Biochemist: The target is chloroplastic PsbQ-like protein 3 from Arabidopsis thaliana: SSSANAADFFNFGAPPPEPERTVELAQEGLRKNAENIKRIKEIMIEKKLWKEGGKELRRSASNMKQDFYLIIQAKPPKDRPLFRSLYSSLFNSITKMDYAARDGDETKVLEYYINIVAILDDIFPRI

The starting antibody Fv, numbered sequentially along each chain, is: VH: QVQLQQSGPRLVRPSQTLSLTCAISGDSITKDFAPNSWIRQSPSRGLEWLGRTVYFYIFFNYYAVSVKSRITVNPDTSRNQFTLQLNSVTPEDTALYYCARGSGGKKSHSGFDYWGQGTLVTVSS VL: QSALTQPASVSGSPGQSITISCTGTSSDVGGYAAVSWYQQHPDKAPKVLLYDVSKRPSGVSSRFSGSKSGNTASLTISGLQAEDQADYHCSSRPIPNVPVFGGGTKLTVL

The two are predicted to dock like this:
Amino acid sequence: SSSANAADFFNFGAPPPEPERTVELAQEGLRKNAENIKRIKEIMIEKKLWKEGGKELRRSASNMKQDFYLIIQAKPPKDRPLFRSLYSSLFNSITKMDYAARDGDETKVLEYYINIVAILDDIFPRI
Amino acid sequence: QVQLQQSGPRLVRPSQTLSLTCAISGDSITKDFAPNSWIRQSPSRGLEWLGRTVYFYIFFNYYAVSVKSRITVNPDTSRNQFTLQLNSVTPEDTALYYCARGSGGKKSHSGFDYWGQGTLVTVSS
Amino acid sequence: QSALTQPASVSGSPGQSITISCTGTSSDVGGYAAVSWYQQHPDKAPKVLLYDVSKRPSGVSSRFSGSKSGNTASLTISGLQAEDQADYHCSSRPIPNVPVFGGGTKLTVL
């Protein structure tokens, strides 16, 4: 980061041009944003900040999609179908969590979070 | 060491409710993400998953399509157990019934790591 | 209902290696690759042999190994022994997916 001391929560100003992103950086970004989803669930459920949580969820999901795509492209072609399946399952569940949050449906937010955790447990040992 | 102990009647008349209990020792039913399932086995159908309950803040219940209109899986935290209720049974529900539990926690969504001893339930007049 | 296909029976002689297949689709075996295998002796509850395709729980012999290729998972038993005579079941991962079982395979040791 060009700002050196940027808080984990904020990007600086206009986004800088994307540098060439390594697979290792993509893996780290995926882990960081997965932890962000845990914090976002707490914002939604415990603080009842549905709109703020939804905004952060969509931002974290966008960053995760970018990183996971880079990770998939680095895999041998024969292994990519497995990772595309994990990608689809993960982001379908995140989308359902976002929809549940728009409705303020705590039970469904928790249910989709269970699915997200299960899928992430499959992803991280493989990447 | 996690162990599952089953109890319940072995003979049920058609149209009645089949009720079985699975007691968990060595672990808490409120351990996050640990599924608690009922599975049955018959010579014609092999192993058939019926449903589960899993805890995360509250209990979430999931049921097989084939039985979802008739099944309830009920957790009981005070007794550290979960029950199967299957309504309106017919002779086709005759089977060996098992409870099974997966490991829980942050890293686990395993299927059927621990099994009860099995209960053969006969549905007949 | 089962979407996973296993052979109904297999047989082998002591000392041989045998393989039991479990074929599904891209949405179960081919997708998550989270296949488990269970051994069931007569009048006993199933016991987990392998999880996550190839991982063995503590106490399970290294004679049991697992692999996956495409939509087919395989359980291999090397150095076949009389006590290996049992039924063998494959299944997919229960969360986030609805769990399914294969039809089961009866292994006879000659």
């Amino acid at each position: 980061s060009s700002s050196a001391n940027a808080a984990d929560f904020f990007n600086f100003g206009a986004p800088p041009p994307e540098p060439e992103r390594t697979v290792e950086l993509a893996q780290e970004g995926l882990r960081k944003n997965a932890e962000n989803i845990k914090r976002i669930k707490e914002i939604m459920i415990e603080k009842k900040l549905w709109k703020e949580g939804g905004k952060e969820l969509r931002r974290s999901a966008s960053n995760m999609k970018q990183d996971f795509y880079l990770i998939i492209q680095a895999k041998p072609p024969k292994d990519r179908p497995l990772f595309r399946s994990l990608y689809s399952s993960l982001f379908n569940s995140i989308t359902k969590m976002d929809y549940a949050a728009r409705d303020g449906d705590e039970t469904k937010v928790l249910e989709y979070y269970i699915n997200i955790v299960a899928i992430l447990d499959d992803i991280f040992p493989r990447i | 060491q996690v162990q599952l102990q089953q109890s319940g009647p072995r003979l049920v008349r058609p149209s009645q409710t089949l009720s079985l209990t699975c007691a968990i020792s060595g672990d808490s039913i409120t351990k996050d993400f640990a599924p608690n399932s009922w599975i049955r086995q018959s010579p014609s159908r092999g192993l058939e998953w019926l449903g589960r309950t899993v805890y995360f803040y509250i209990f979430f219940n999931y049921y097989a399509v084939s039985v979802k209109s008739r099944i309830t899986v009920n957790p009981d935290t005070s007794r550290n157990q979960f029950t199967l209720q299957l309504n309106s049974v017919t002779p086709e529900d005759t089977a060996l019934y098992y409870c099974a539990r997966g490991s829980g926690g942050k890293k686990s969504h395993s299927g059927f790591d621990y099994w009860g001893q099995g209960t053969l339930v006969t549905v007949s007049s | 209902q089962s979407a996973l296909t296993q052979p109904a029976s297999v047989s082998g002689s002591p000392g041989q290696s045998i393989t039991i297949s479990c074929t599904g689709t891209s949405s179960d075996v081919g997708g998550y690759a989270a296949v488990s295998w269970y051994q069931q002796h007569p009048d006993k509850a199933p016991k987990v042999l392998l999880y996550d395709v190839s991982k063995r729980p503590s106490g399970v012999s290294s004679r049991f190994s697992g692999s996956k290729s495409g939509n087919t998972a395989s359980l291999t038993i090397s150095g076949l022994q009389a006590e290996d005579q049992a039924d063998y079941h494959c299944s997919s991962r229960p969360i986030p997916n609805v769990p399914v079982f294969g039809g089961g395979t009866k292994l006879t040791v000659l």

Structural biologist: All structures and binding outcomes here are computational predictions, not measurements.

Biochemist: Claim: VH G104L with VL G31L binds better than the start. Agree or disagree?

Structural biologist: Agree, it is predicted to bind better and becomes the current lead. The contacts don't explain why: VH 104 has no stable partner before or after, while VL 31 still grazes target Leu82 and leaves Ser85.

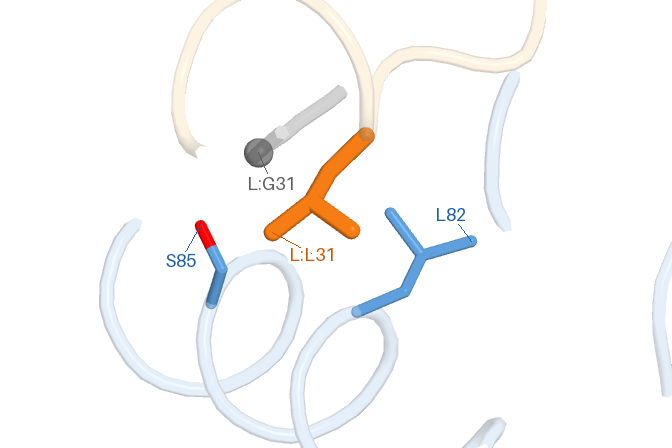
VL G31L with target Leu82 and Ser85 (old side chain gray, new orange, target blue). In every panel, a dashed line is a polar contact in that particular model; the text goes by what most predictions agree on, which may be fewer bonds.

Biochemist: Should we consider VH F60N/K107D a downgrade from the current lead?

Structural biologist: Yes, a large predicted downgrade, with no reliable pose. VH Phe60 normally covers target Thr107, Leu110, Glu111 and Ile114, a largely nonpolar surface that probably suits asparagine poorly. VH Lys107 skims target Asp121, which could repel an aspartate.

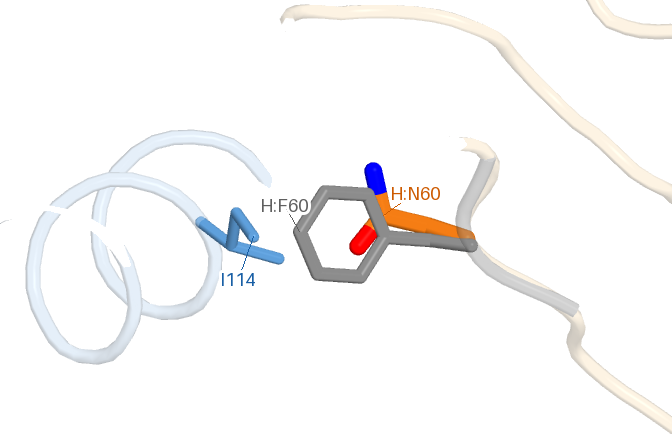
VH F60N with target Ile114, the old binder overlaid on the new pose.

Biochemist: What does VH F56V/K106G with VL A33I do to affinity?

Structural biologist: It sharply reduces predicted affinity, leaving the pose uncertain. VH Phe56 ordinarily meets target Lys41, Leu110, Tyr113 and Ile114, and VH Lys106 meets target Asp121, so shrinking both may cost packing. VL Ala33's backbone hydrogen bond to target Arg126 is also at stake.

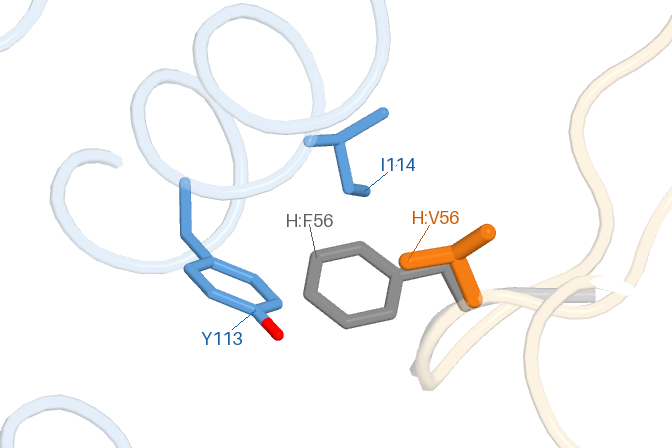
VH F56V, overlaid on the new pose, with target Tyr113 and Ile114.

Biochemist: Claim: VH F56V/G105L/H109S beats the current lead. Agree?

Structural biologist: Disagree; modelled binding is worse. In a shifted pose, VH Val56 keeps target Tyr113 and Ile114 but loses Lys41 and Leu110, perhaps for lack of reach. VH Leu105 gains target Asp121, while VH Ser109 loses the histidine's faint contacts.

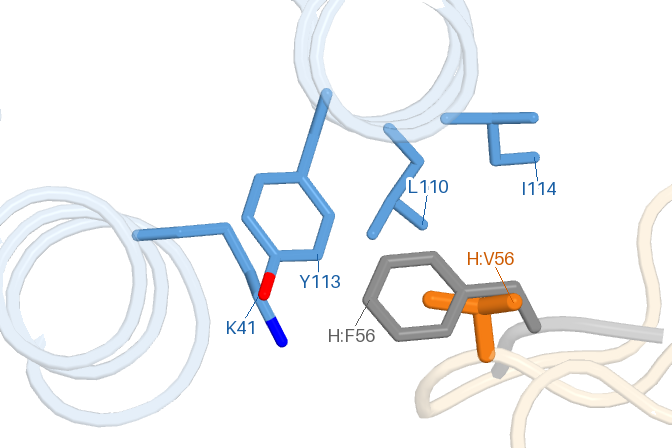
VH F56V with target Lys41, Leu110, Tyr113 and Ile114.

Biochemist: Is VH Y57K/F60R with VL L31Y a step down?

Structural biologist: Yes, a steep predicted drop, without a dependable pose. Both VH rings lie against target Leu110 in the current lead, and charged replacements probably suit that hydrophobic spot badly. VL Leu31 has only a glancing contact to lose.

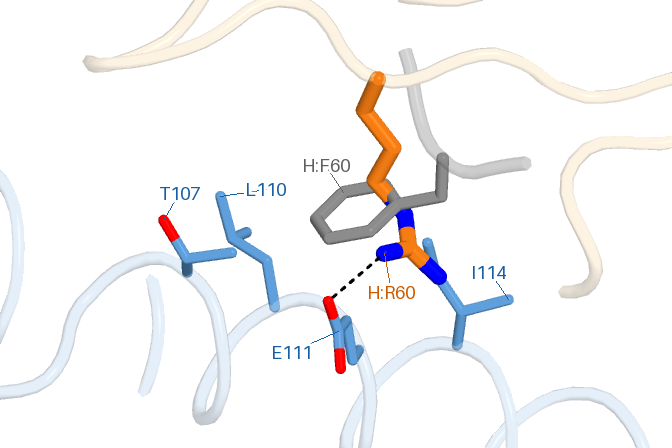
VH F60R with target Thr107, Leu110, Glu111 and Ile114.

Biochemist: How does VH Y57I with VL Y32I affect affinity?

Structural biologist: Computed affinity falls greatly, and no convincing pose emerges. The edits remove VH Tyr57's ring from target Leu110 and VL Tyr32's from the edge of target Leu82. Isoleucine may be a poor substitute for a long, flat side chain.

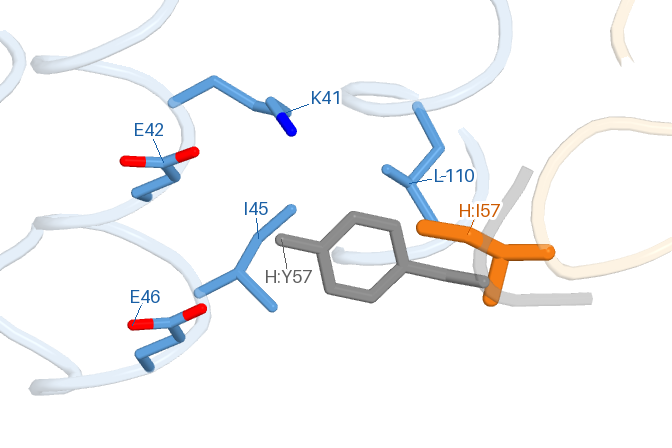
VH Y57I with target Ile45, Glu46 and Leu110.

Biochemist: Claim: VH F56L/Y57I with VL R93D is a better binder. Agree?

Structural biologist: Disagree; it is predicted to bind far worse and cannot be placed reliably. VL Arg93 normally salt-bridges target Asp122 and hydrogen-bonds the Ala118 backbone. Reversing its charge plausibly brings repulsion, though two VH rings disappear as well.

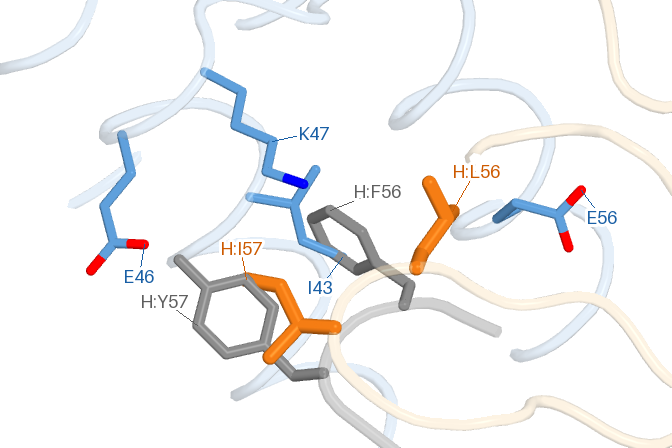
VH F56L/Y57I, overlaid on the new pose, with target Ile43, Glu46, Lys47 and Glu56.

Biochemist: Would VH F60D/H109Y count as a downgrade?

Structural biologist: Yes, a large one in the predictions, with the pose unresolved. VH His109 only brushes target Val117 and Asp121, so the likelier cause is replacing VH Phe60 with a charge beside target Leu110 and Ile114.

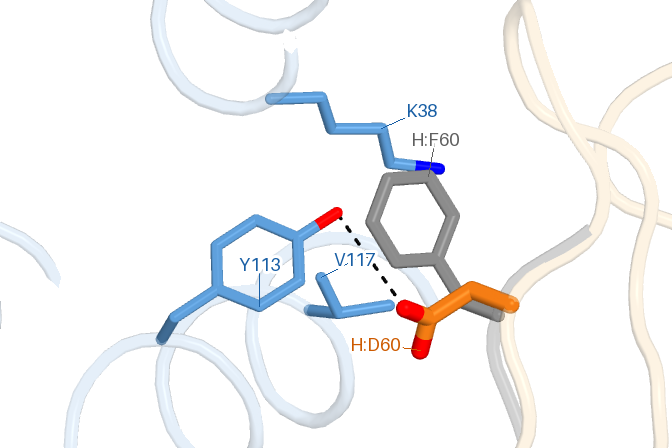
VH F60D, overlaid on the new pose, with target Lys38, Tyr113 and Val117.

Biochemist: What happens to affinity with VH F60V and VL N97Q?

Structural biologist: It is expected to fall. In a different pose, VL Gln97 trades a hydrogen bond to target Asn115 for bonds to Asp122 and the Ala118 backbone. VH Val60 retains only target Ile114, suggesting that hydrophobicity without size is insufficient.

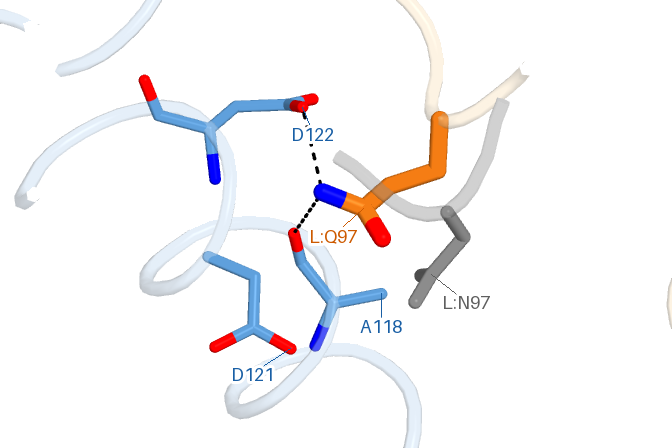
VL N97Q, overlaid on the new pose, with target Ala118, Asp121 and Asp122.

Biochemist: Claim: VH F33Y with VL A34Y/R93K improves binding. Agree?

Structural biologist: Disagree; predicted binding is about equal. The pose shifts, VH Tyr33 sits more loosely on target Ile114 and Val117, and VL Lys93 loses the salt bridge. VL Tyr34 may compensate by packing against target Asp121 and Pro125.

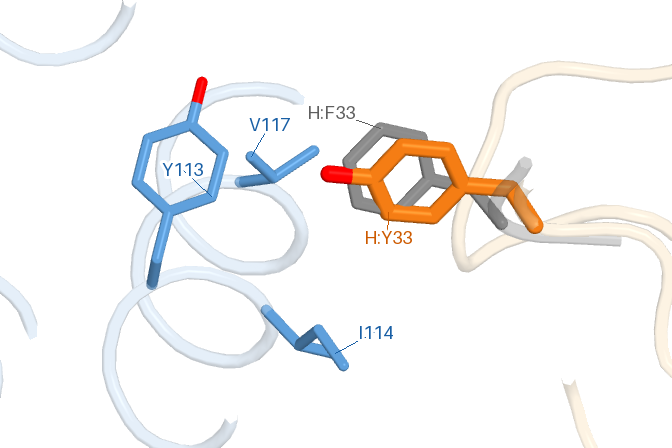
VH F33Y with target Tyr113, Ile114 and Val117.

Biochemist: Is the VH F56V/K107P variant a downgrade?

Structural biologist: Yes, a large computed one. VH Val56 keeps only target Ile114, and VL Ala33 loses its hydrogen bond to target Arg126. New contacts, including VH Pro107 against target Val117, apparently cannot make up the difference.

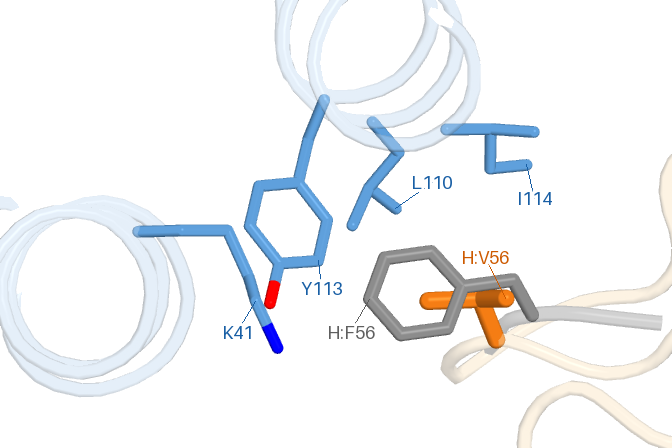
VH F56V with target Lys41, Leu110, Tyr113 and Ile114.

Biochemist: What does VH F60Y/K106N do to affinity?

Structural biologist: It probably reduces predicted affinity. VH Tyr60 hydrogen-bonds target Leu110's backbone but gives up packing against Thr107 and Leu110, while VH Asn106 eases off target Asp121. The pose shifts, possibly to accommodate the hydroxyl.

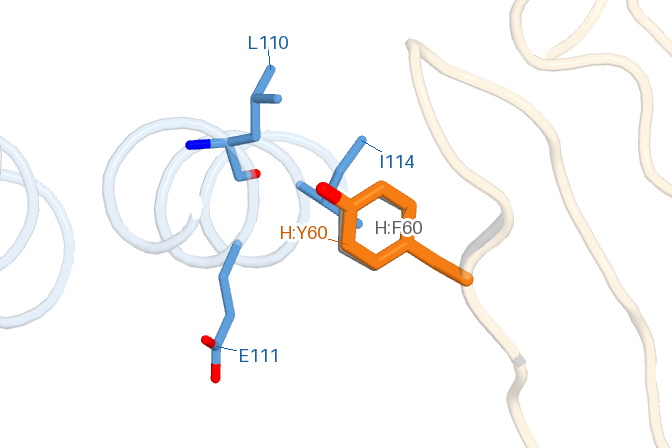
VH F60Y, overlaid on the new pose, with target Leu110, Glu111 and Ile114.

Biochemist: Claim: VH F33L/F56L with VL N97Q beats the current lead. Agree?

Structural biologist: Agree, modelled binding is far better, and all three edits carry forward. VH Leu56 keeps target Leu110, Tyr113 and Ile114, VH Leu33 loosens on target Ile114 and Val117, and VL Gln97 preserves the bond to target Asn115. The pose shifts: VH Tyr57 now hydrogen-bonds target Glu46, and VL Arg93 adds a salt bridge to target Asp121. The smaller leucines may permit this reseating, but no edit can be credited alone.

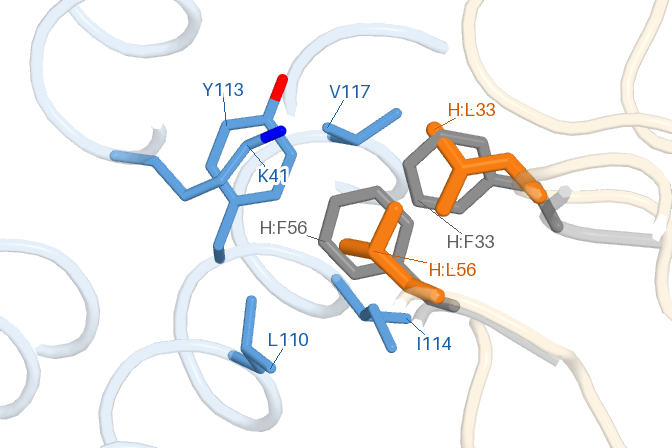
VH F33L/F56L with target Leu110, Tyr113, Ile114 and Val117.

Biochemist: Is VL G30L/A33D a downgrade from this new lead?

Structural biologist: No, essentially a lateral move in the predictions, so it isn't kept. VL Leu30, like the glycine, finds no lasting partner. VL Asp33 settles against target Pro125 and Arg126, perhaps offset by VL Arg93 losing its bridge to target Asp121.

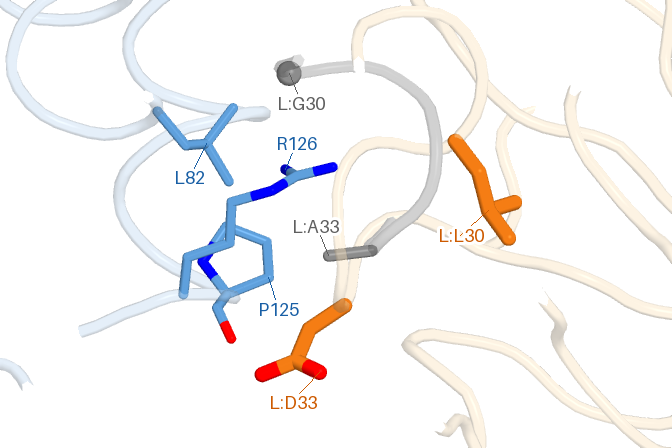
VL G30L/A33D with target Leu82, Pro125 and Arg126.

Biochemist: How does VH G105R with VL R93M change affinity?

Structural biologist: It lowers computed affinity. The pose shifts, VH Arg105 loses glycine's backbone hydrogen bond to target Asp121, and neutral VL Met93 cannot salt-bridge target Asp121 or Asp122. That acidic pair probably needs a well-placed positive charge.

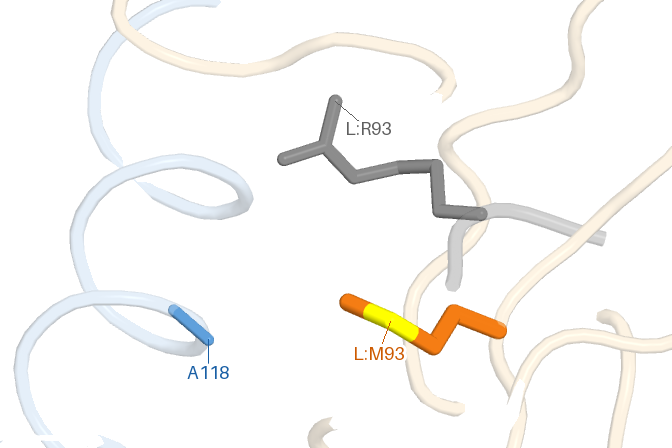
VL R93M, overlaid on the new pose, with target Ala118.

Biochemist: Claim: VH L104N/G105K is a better binder. Agree?

Structural biologist: Disagree; predicted binding is about equal, and the current lead stays. VH 104 leaves target Ala118 and VH 105 loses its bond to target Asp121. VH Ser108 picks up target Asp121 and Pro125, suggesting an adaptable loop.

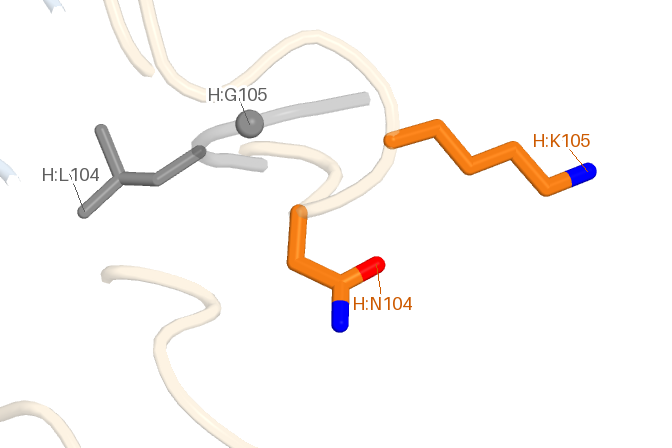
VH L104N/G105K, overlaid on the new pose, with no target residue close enough to draw.

Biochemist: Should VH Y57G with VL A33I be considered a downgrade?

Structural biologist: Yes, a large predicted one. VL 33 grazes target Arg126 either way, but VH Gly57 forfeits packing against target Ile45, Glu46 and Leu110, plus the Glu46 hydrogen bond. The pose shifts, and the missing tyrosine is the likelier cause.

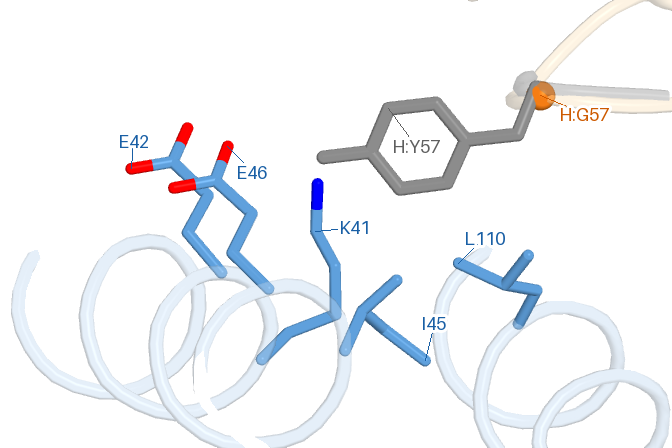
VH Y57G with target Ile45, Glu46 and Leu110.

Biochemist: What does VH I58L with VL Y32L do to affinity?

Structural biologist: It raises predicted affinity, and both edits are kept. VH Leu58 brushes target Leu110 as well as Thr107 now, VL 32 still skims target Arg126, and VL Arg93 loses its bridge to target Asp121. These contacts don't explain the gain.

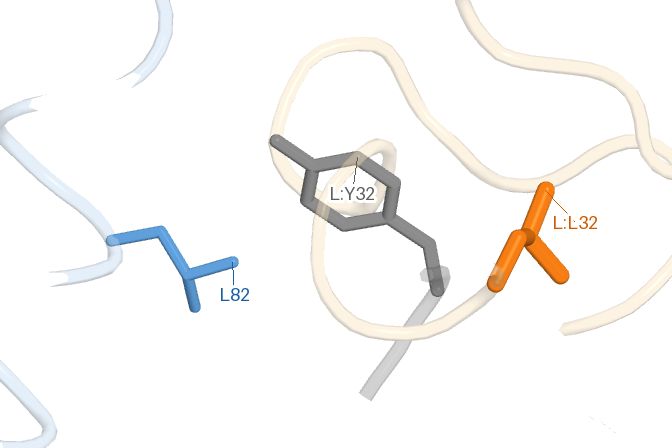
VL Y32L with target Leu82.

Biochemist: Which design is best overall?

Structural biologist: That variant, predicted to bind far better than the start, with a confidently modelled interface. It carries VH F33L/F56L/I58L/G104L and VL G31L/Y32L/N97Q: VH: QVQLQQSGPRLVRPSQTLSLTCAISGDSITKDLAPNSWIRQSPSRGLEWLGRTVYLYLFFNYYAVSVKSRITVNPDTSRNQFTLQLNSVTPEDTALYYCARGSLGKKSHSGFDYWGQGTLVTVSS VL: QSALTQPASVSGSPGQSITISCTGTSSDVGLLAAVSWYQQHPDKAPKVLLYDVSKRPSGVSSRFSGSKSGNTASLTISGLQAEDQADYHCSSRPIPQVPVFGGGTKLTVL

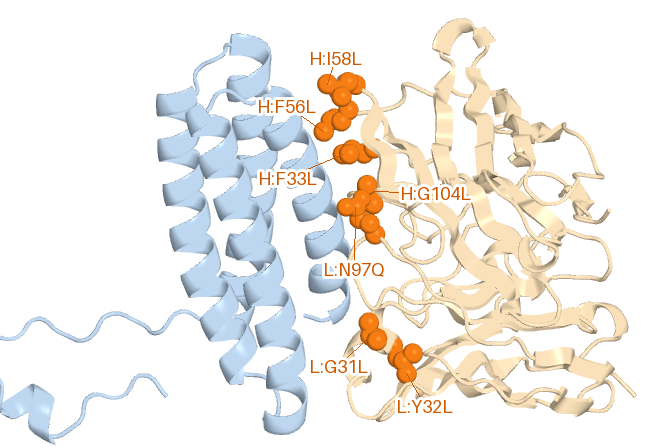
The final complex, target pale blue and binder pale orange, with side chains changed from the start as orange spheres.

Biochemist: So what does this target want from a binder?

Structural biologist: The predictions favor hydrophobic cover for the target's helical patch around Leu110, Tyr113 and Ile114: phenylalanine at VH 60, leucine at VH 56, and tyrosine at VH 57, which also hydrogen-bonds target Glu46. Further along, they favor VL Arg93 pairing with target Asp122, VL Gln97 bonding to target Asn115, and VL Pro96 against target Ile119. VH 104 and 105 seem more tolerant.

Because edits come in groups, individual preferences are inferences. Still, the predictions argue against small or charged residues at VH 60, valine at VH 56, replacing VH Tyr57, and removing the positive charge at VL 93.